Designing a minibinder against coenzyme PQQ synthesis protein D

The target is the bacterial coenzyme PQQ synthesis protein D, and the binder is an 86-residue miniprotein.

Target sequence: MGTNGISQESLVSQVKDIVASDIDDEKVMMSIEKGNYYGLDPVGSRVWELMEKPIKVSELIGALLGRYEVDRQTCEEDVLAFLRELHEAGIVRIEG

Starting design: LRLKMRYYIFILDPSNPEEALEIVKDALRFLRDNDFGSGTVTFGDDFEEDPDDDDKVIGIFYAETDEGDYEIEIPVPKEIYEKLVQ

Modelled complex:
């Protein structure tokens, strides 16, 4: 996983052609292009939803801090790590 | 005070994507209920009979996670399983 692709200033969005379905508060998704399936837990699913339209990572972190009672530094670290994993998996896009 | 953001990538034969989605949903519940780490899940083309349901088999899946590698067993309708393995 490369670390130079995503920072708090990055603009991120969902990759296109993903078919998503909900199980309670979790997402199950399929990439039509890649033919892979993905499952996200409830918090990860919320992060996914926030990327429906392009959003700056710092704004995404701010939305999570307003919704969940979590430590700011830990949230920043966890969000960046998660987004890097999804980008490597091919379901998060870095704009520009 | 930490967010849990677990994810799983399922690599399946896409011969019937809609039916594969139901298997993925069952697998996700199993992984979540057992608190496995994040990672990749591949479908083995091996199975065992389900002693409780003649219309299902126990599909064998292999999960490679950041907390370890696991063999997991998920009930799958026989009709769907046969389409996955071709």
């Amino acid at each position: 996983m490369g670390t130079n692709g995503i920072s708090q200033e990055s603009l991120v969005s969902q990759v296109k052609d993903i078919v998503a379905s909900d199980i309670d508060d979790e997402k199950v998704m399929m990439s039509i292009e890649k033919g892979n399936y993905y499952g996200l837990d409830p918090v990860g699913s919320r992060v996914w939803e926030l990327m429906e339209k392009p959003i700056k990572v710092s704004e995404l972190i701010g939305a999570l801090l307003g919704r969940y009672e979590v430590d700011r530094q830990t949230c920043e670290e966890d969000v960046l790590a998660f987004l890097r994993e999804l980008h490597e998996a091919g379901i998060v896009r870095i704009e520009g | 005070l930490r967010l849990k953001m677990r994810y799983y990538i399922f690599i399946l034969d896409p011969s019937n994507p809609e039916e594969a989605l139901e298997i993925v949903k069952d697998a996700l519940r199993f992984l979540r209920d057992n608190d496995f780490g994040s990672g990749t899940v591949t479908f083995g083309d091996d199975f065992e009979e389900d002693p409780d349901d003649d219309d299902k088999v126990i599909g064998i899946f292999y999960a490679e996670t950041d907390e370890g590698d696991y063999e997991i067993e998920i009930p799958v309708p026989k009709e769907i399983y046969e389409k996955l393995v071709q």

The binder's first strand pairs with the target through backbone hydrogen bonds to target Tyr37, Gly39 and Asp41. Binder Leu3, Met5 and Tyr7 reach toward the target's helices, while the binder's first helix lies across target Ile23, Val28 and Tyr37.

All structures and binding effects here are computed, not measured. Each step tests one binder substitution against the running best. Residues belong to the binder unless marked as the target's.

1. Lys25, in the first helix, hydrogen-bonds to target Ser21 and rests against target Ile23 and Val28. How does p.Lys25Glu change binding? Prediction: It leaves binding about as it is. Glutamate keeps the packing but loses the hydrogen bond, which suggests that this bond contributes little. The starting design stays.

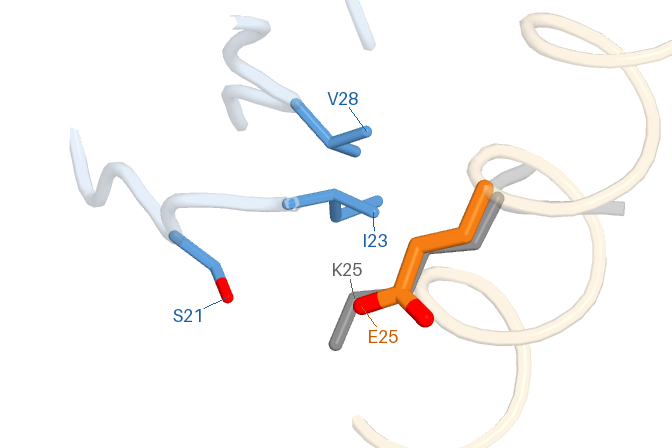
Close-up of p.Lys25Glu, with the old side chain gray, the new one orange, and target Ser21, Ile23 and Val28 blue. In every panel, a dashed line is a polar contact in that particular model; only those that persist from model to model count as bonds in the text.

2. Phe30, in the same helix, has no steady contact with the target. Is p.Phe30Trp worth making? Prediction: Not for binding, where little change is expected. Tryptophan finds no lasting partner either, so its larger ring probably has nothing to add. Phe30 stays.

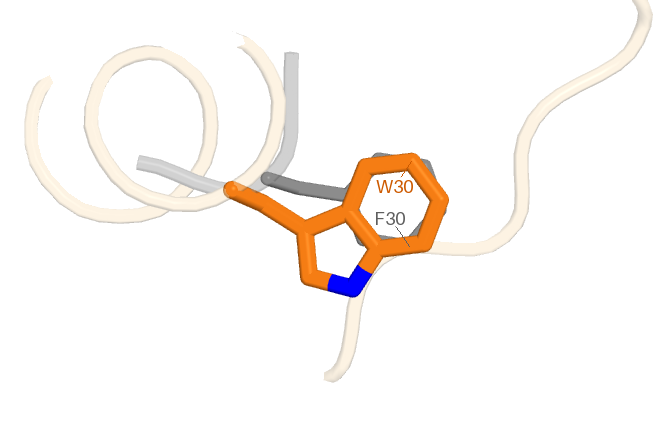
The site of p.Phe30Trp, with no target residue close enough to draw.

3. If p.Lys25Val replaces the lysine that touches target Ser21, Ile23 and Val28, does binding suffer? Prediction: No, it holds steady. Valine reaches only target Ile23, while Arg29 gains a salt bridge to target Asp24. Position 25 seems tolerant of either charge or none, and lysine remains.

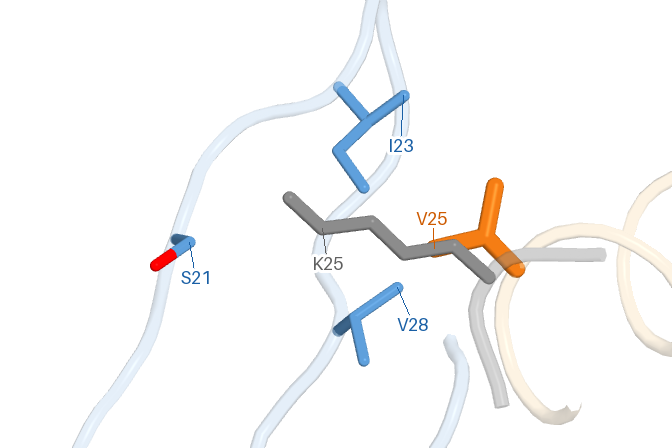
View of p.Lys25Val beside target Ser21, Ile23 and Val28.

4. Leu28, in the first helix, lies against target Gly39. Is the effect of p.Leu28Pro on affinity positive, negative or null? Prediction: Negative. Proline still meets target Gly39, but Arg32 loses its packing against target Glu26, and more distant contacts slip too. Proline lacks the amide hydrogen that a helix needs, so distortion is a likely cause. Leu28 stays.

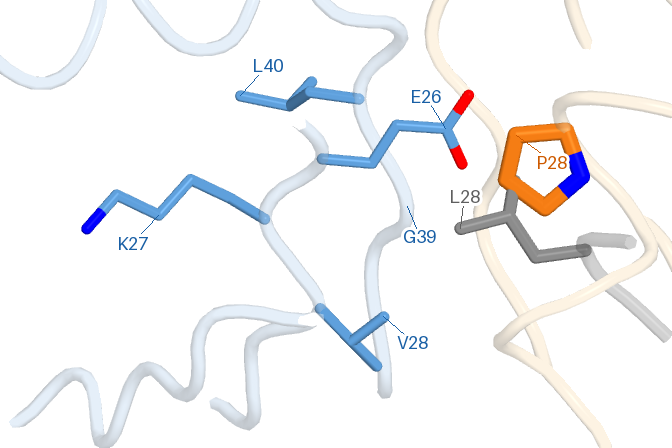
View of p.Leu28Pro near target Glu26, Val28 and Gly39.

5. Leu3, in the opening loop, nestles among target Val43, Leu64, Tyr68 and Val70. What does p.Leu3Asp do to the strength of the complex? Prediction: Nothing notable. Aspartate leaves this hydrophobic patch and only grazes target Asp41, but Leu1 moves against target Tyr68, Val70 and Cys75. One leucine plausibly compensates for the other. The substitution is not carried forward.

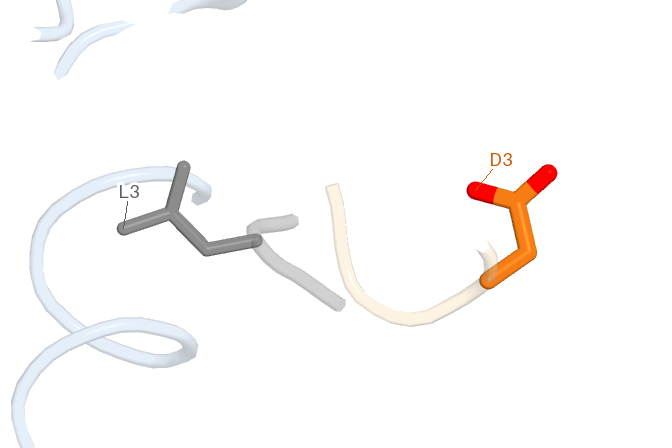
The site of p.Leu3Asp, with the old binder overlaid on the new pose and no target residue close enough to draw.

6. Leu21, in the first helix, contacts target Val28 and Tyr37. What is the call on p.Leu21Met: keep, cut or indifferent? Prediction: Keep, as modelled binding improves. Methionine holds both contacts and adds target Met29, while Leu28 and Arg29 pick up target Glu26 and Ile23, respectively. A longer, more flexible hydrophobic chain may fit the target's strands better. This becomes the running best.

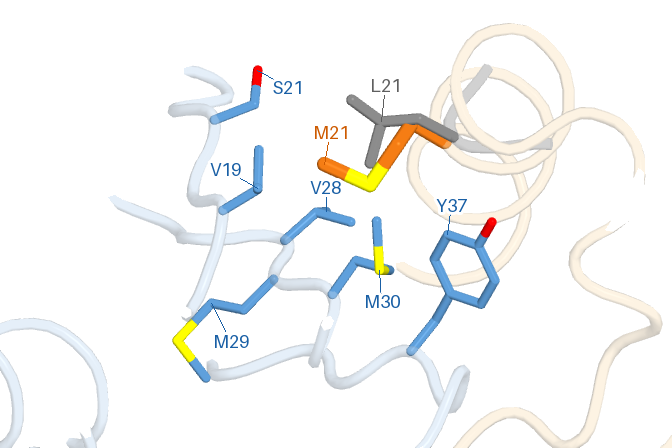
View of p.Leu21Met among target Val28, Met29, Met30 and Tyr37.

7. Tyr7, in the first strand, sits against target Phe82, Glu85 and Leu86 and hydrogen-bonds to that glutamate. How does p.Tyr7Leu change binding? Prediction: It leaves binding much the same. Leucine gives up the hydrogen bond and target Phe82 but gains target Tyr38 and Leu40, apparently an even trade in this design. Tyr7 stays.

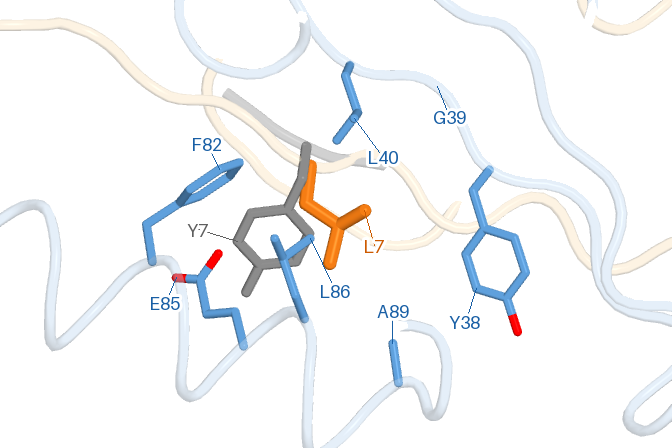
View of p.Tyr7Leu among target Tyr38, Leu40, Phe82, Glu85 and Leu86.

8. Arg29, in the first helix, now leans on target Ile23. Is p.Arg29Lys worthwhile? Prediction: Not for binding, since no real change is expected. Lysine makes the same contact, probably because it too offers a long, partly nonpolar chain with a positive tip. Arginine remains.

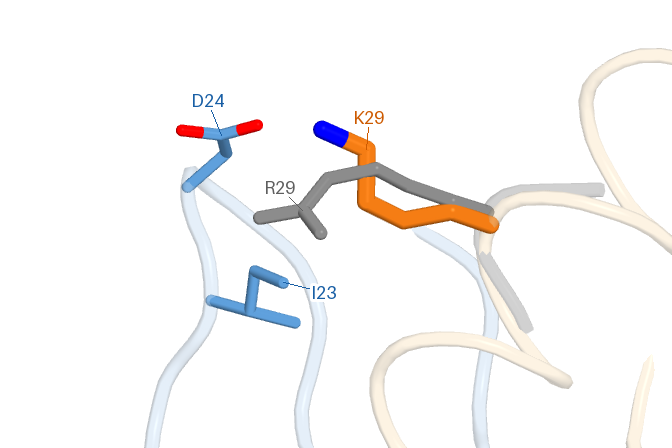
View of p.Arg29Lys beside target Ile23 and Asp24.

9. Met5 extends from the first strand between target Val43, Gly44, Asp78, Val79 and Phe82. Would binding suffer with p.Met5Asn? Prediction: Yes, severely. Asparagine retains only target Phe82, and Leu3, Phe10 and Met21 also lose some packing. A short polar amide probably pays to shed water in this largely hydrophobic pocket without finding hydrogen bonds in return. Met5 stays.

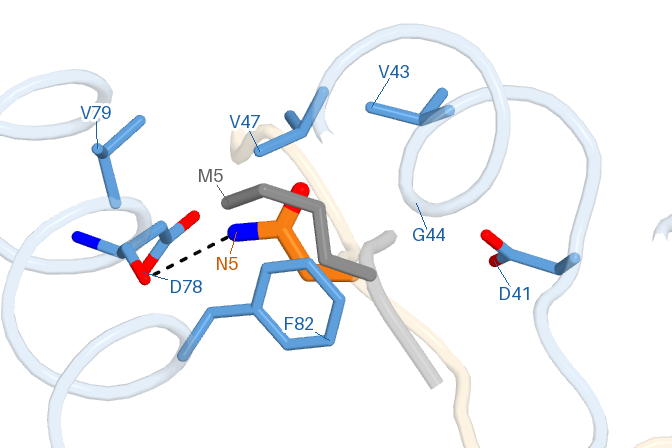
View of p.Met5Asn among target Val43, Gly44, Asp78, Val79 and Phe82.

10. The backbone of Tyr8, in the first strand, pairs with that of target Gly39. Is the effect of p.Tyr8Leu on affinity positive, negative or null? Prediction: Negative. The pairing survives, although Leu28 loses touch with target Glu26. The contacts explain little here, but the ring may help support the binder's own fold. Tyr8 stays.

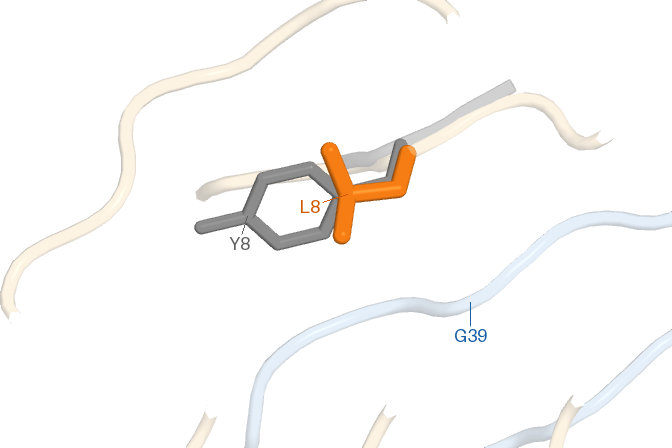
View of p.Tyr8Leu beside target Gly39.

11. Tyr81, in the second helix, makes no lasting target contact. What does p.Tyr81Phe do to the strength of the complex? Prediction: It strengthens it. Phenylalanine also stays off the interface, but Met21 and Lys25 now pack against target Ser21, and Met21 leaves target Met29. The benefit is presumably indirect, perhaps a shift in internal packing once the hydroxyl is gone. Phe81 joins Met21 in the running best.

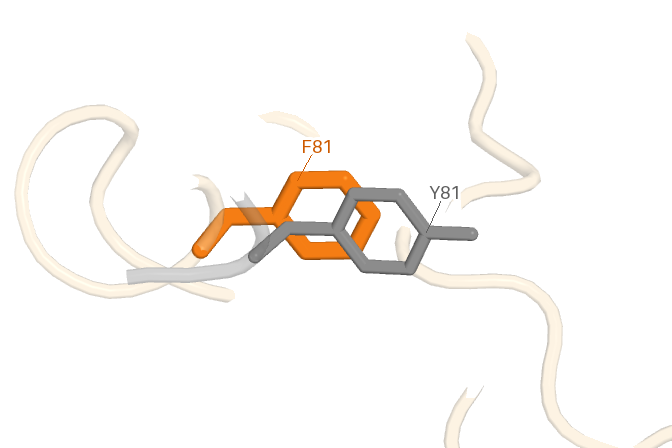
The site of p.Tyr81Phe, with no target residue near enough to show.

12. Leu12, in the loop after the first strand, touches target Tyr37. Is the call on p.Leu12Ile keep, cut or indifferent? Prediction: Cut, as computed binding worsens. Isoleucine still touches that tyrosine, while Met21 loses target Ser21. Branching closer to the backbone may suit this loop poorly, though the contacts do not establish a cause.

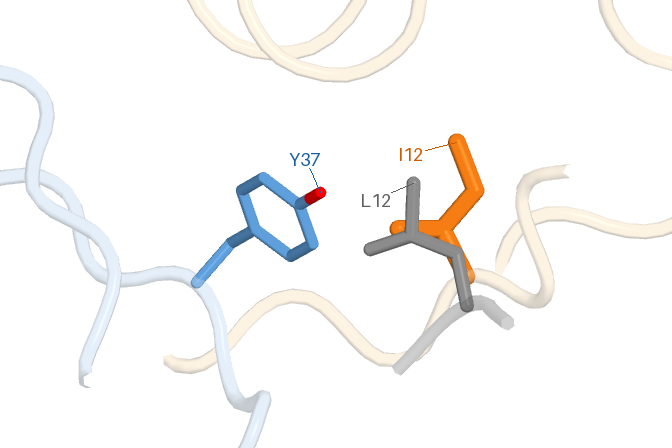
View of p.Leu12Ile beside target Tyr37.

13. Phe10, in the first strand, pairs with the backbone of target Tyr37 and lies against target Tyr37 and Tyr38. How does p.Phe10Trp change binding? Prediction: It erodes binding sharply. Tryptophan keeps its hold on target Tyr37 but loses target Tyr38. Tyr7 also loses its hydrogen bond to target Glu85 and its contact with target Leu86, suggesting that the bulkier ring unsettles the strand. Phe10 stays.

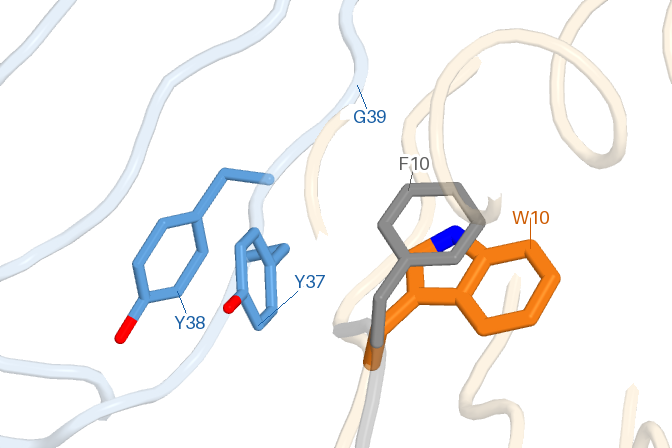
View of p.Phe10Trp beside target Tyr37, Tyr38 and Gly39.

14. Met5 still occupies the pocket formed by target Val43, Gly44, Asp78, Val79 and Phe82. Is p.Met5Ile worth making? Prediction: Not for binding, which is expected to stay level. Isoleucine touches only target Val43 and Phe82, and the backbone of Leu3 gains a hydrogen bond to target Asp78. Compared with asparagine in step 9, this suggests that hydrophobic character matters more than reach. Methionine remains.

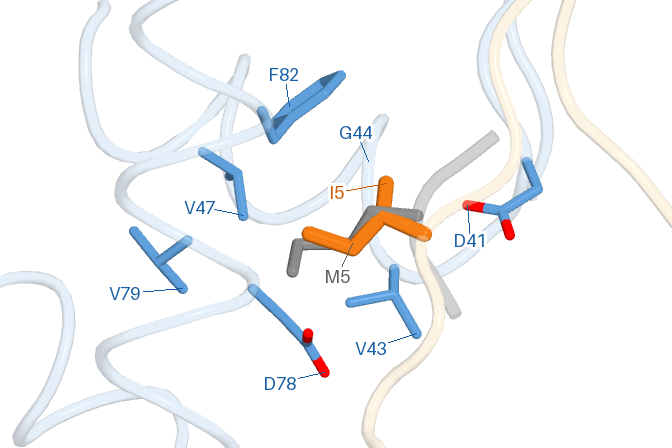
View of p.Met5Ile among target Val43, Gly44, Asp78, Val79 and Phe82.

15. Arg32, in the first helix, forms salt bridges with target Asp25 and Glu26 and packs against the latter. Would binding suffer with p.Arg32Ile? Prediction: No, it would improve. Isoleucine rests against target Glu26 and Asp41, while Arg29 takes up a salt bridge to target Glu26. The design may benefit from compact packing while a neighbour supplies the charge pairing. Ile32 enters the running best.

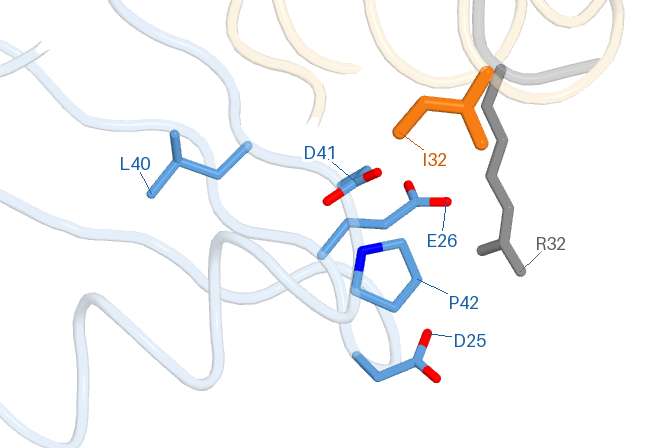
View of p.Arg32Ile near target Asp25, Glu26 and Asp41.

16. Arg6, in the first strand, engages target Asp41 through backbone hydrogen bonds and packing. Is the effect of p.Arg6Tyr on affinity positive, negative or null? Prediction: Negative. Tyrosine preserves these contacts, so they do not explain the decline. Losing a positive charge near an acidic residue is one possible cause. Arg6 stays.

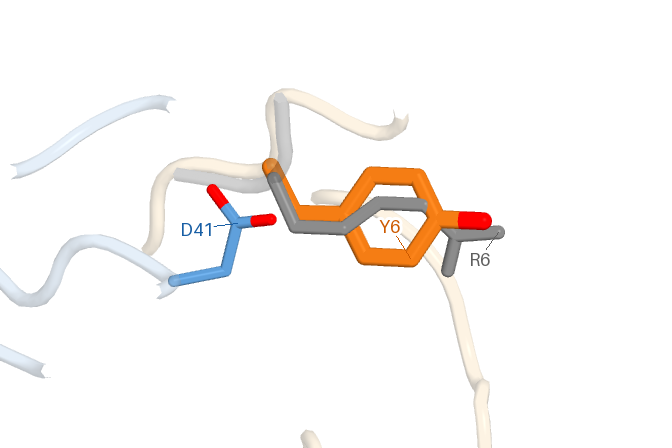
View of p.Arg6Tyr beside target Asp41.

17. Arg29 now forms salt bridges with target Asp24 and Glu26. What does p.Arg29Lys do to the strength of this complex? Prediction: Nothing notable. Lysine keeps only the bridge to target Asp24, so either positive side chain appears adequate, as in step 8. Arginine remains.

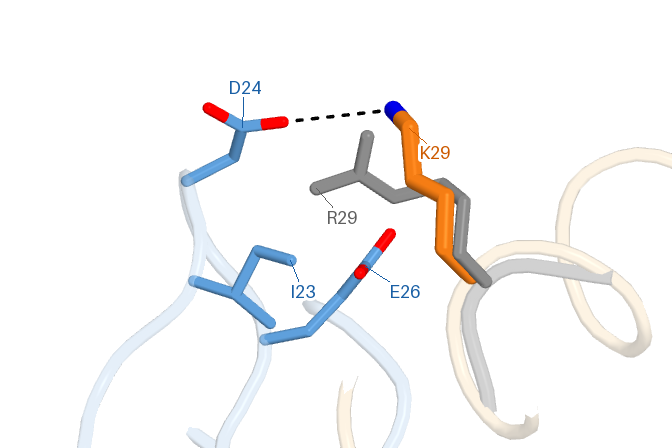
View of p.Arg29Lys near target Ile23, Asp24 and Glu26.

18. Tyr7 still contacts target Phe82, Glu85 and Leu86, hydrogen-bonding to the glutamate. With Phe81 and Ile32 in place, is the call on p.Tyr7Leu keep, cut or indifferent? Prediction: Cut, as modelled binding worsens. Leucine makes the same trade as in step 7, but now the backbone of Pro17 loses its hydrogen bond to target Tyr37, and Arg2 rearranges. The cost of this substitution seems to depend on the rest of the design.

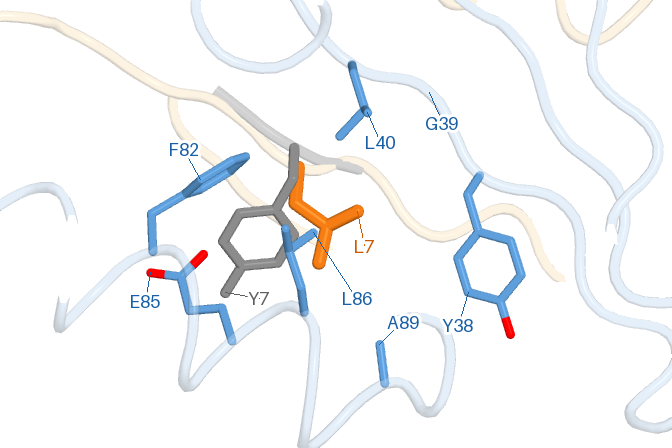
View of p.Tyr7Leu with target Tyr38, Leu40, Phe82, Glu85 and Leu86.

19. Ser15, in the loop before the first helix, has no stable target contact. How does p.Ser15Lys change binding? Prediction: It erodes binding. Lysine finds no steady partner, and the hydrogen bond from the backbone of Pro17 to target Tyr37 disappears. Serine may help shape the loop that positions the helix, and it stays.

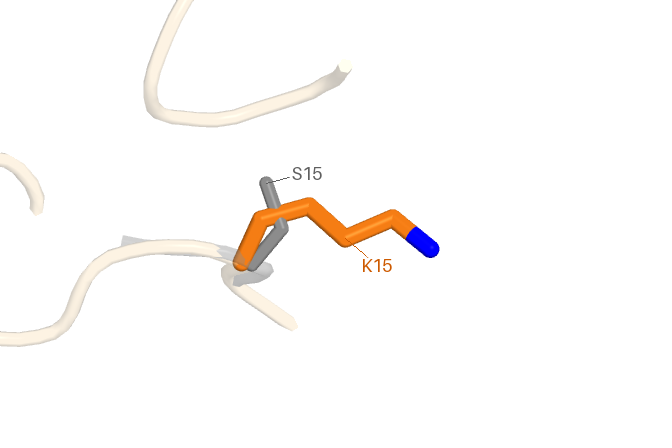
The site of p.Ser15Lys, with no target residue near enough to show.

The overall best design carries p.Leu21Met, p.Arg32Ile and p.Tyr81Phe. It is predicted to bind far better than the starting design, and its interface is modelled with confidence.

Final design: LRLKMRYYIFILDPSNPEEAMEIVKDALRFLIDNDFGSGTVTFGDDFEEDPDDDDKVIGIFYAETDEGDYEIEIPVPKEIFEKLVQ

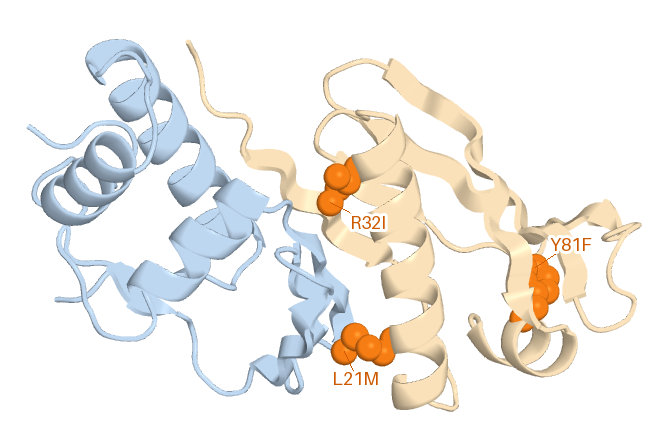
The final complex, with the target pale blue, the binder pale orange, and the side chains that differ from the start as orange spheres.

What does this target want from a binder? The predictions favor a strand paired with target Tyr37, Gly39 and Asp41. Along it, binder position 5 needs a hydrophobic side chain, methionine or isoleucine, against target Val43 and Phe82, and position 10 strongly prefers phenylalanine to tryptophan. Arginine is favored at 6 and tyrosine at 8, and tyrosine is the safer choice at 7.

They also favor an intact helix across target Val28 and Tyr37, with methionine at binder position 21, isoleucine at 32, and arginine or lysine at 29 beside the target's acidic residues. Binder positions 3, 25 and 30 tolerate the substitutions tried, although position 3 may rely on Leu1 as a stand-in. Away from the interface, phenylalanine is preferred at 81.

The predictions argue most strongly against a short polar residue at 5 and a larger ring at 10. They also discourage proline at 28 and, in the loop joining strand to helix, isoleucine at 12 or lysine at 15.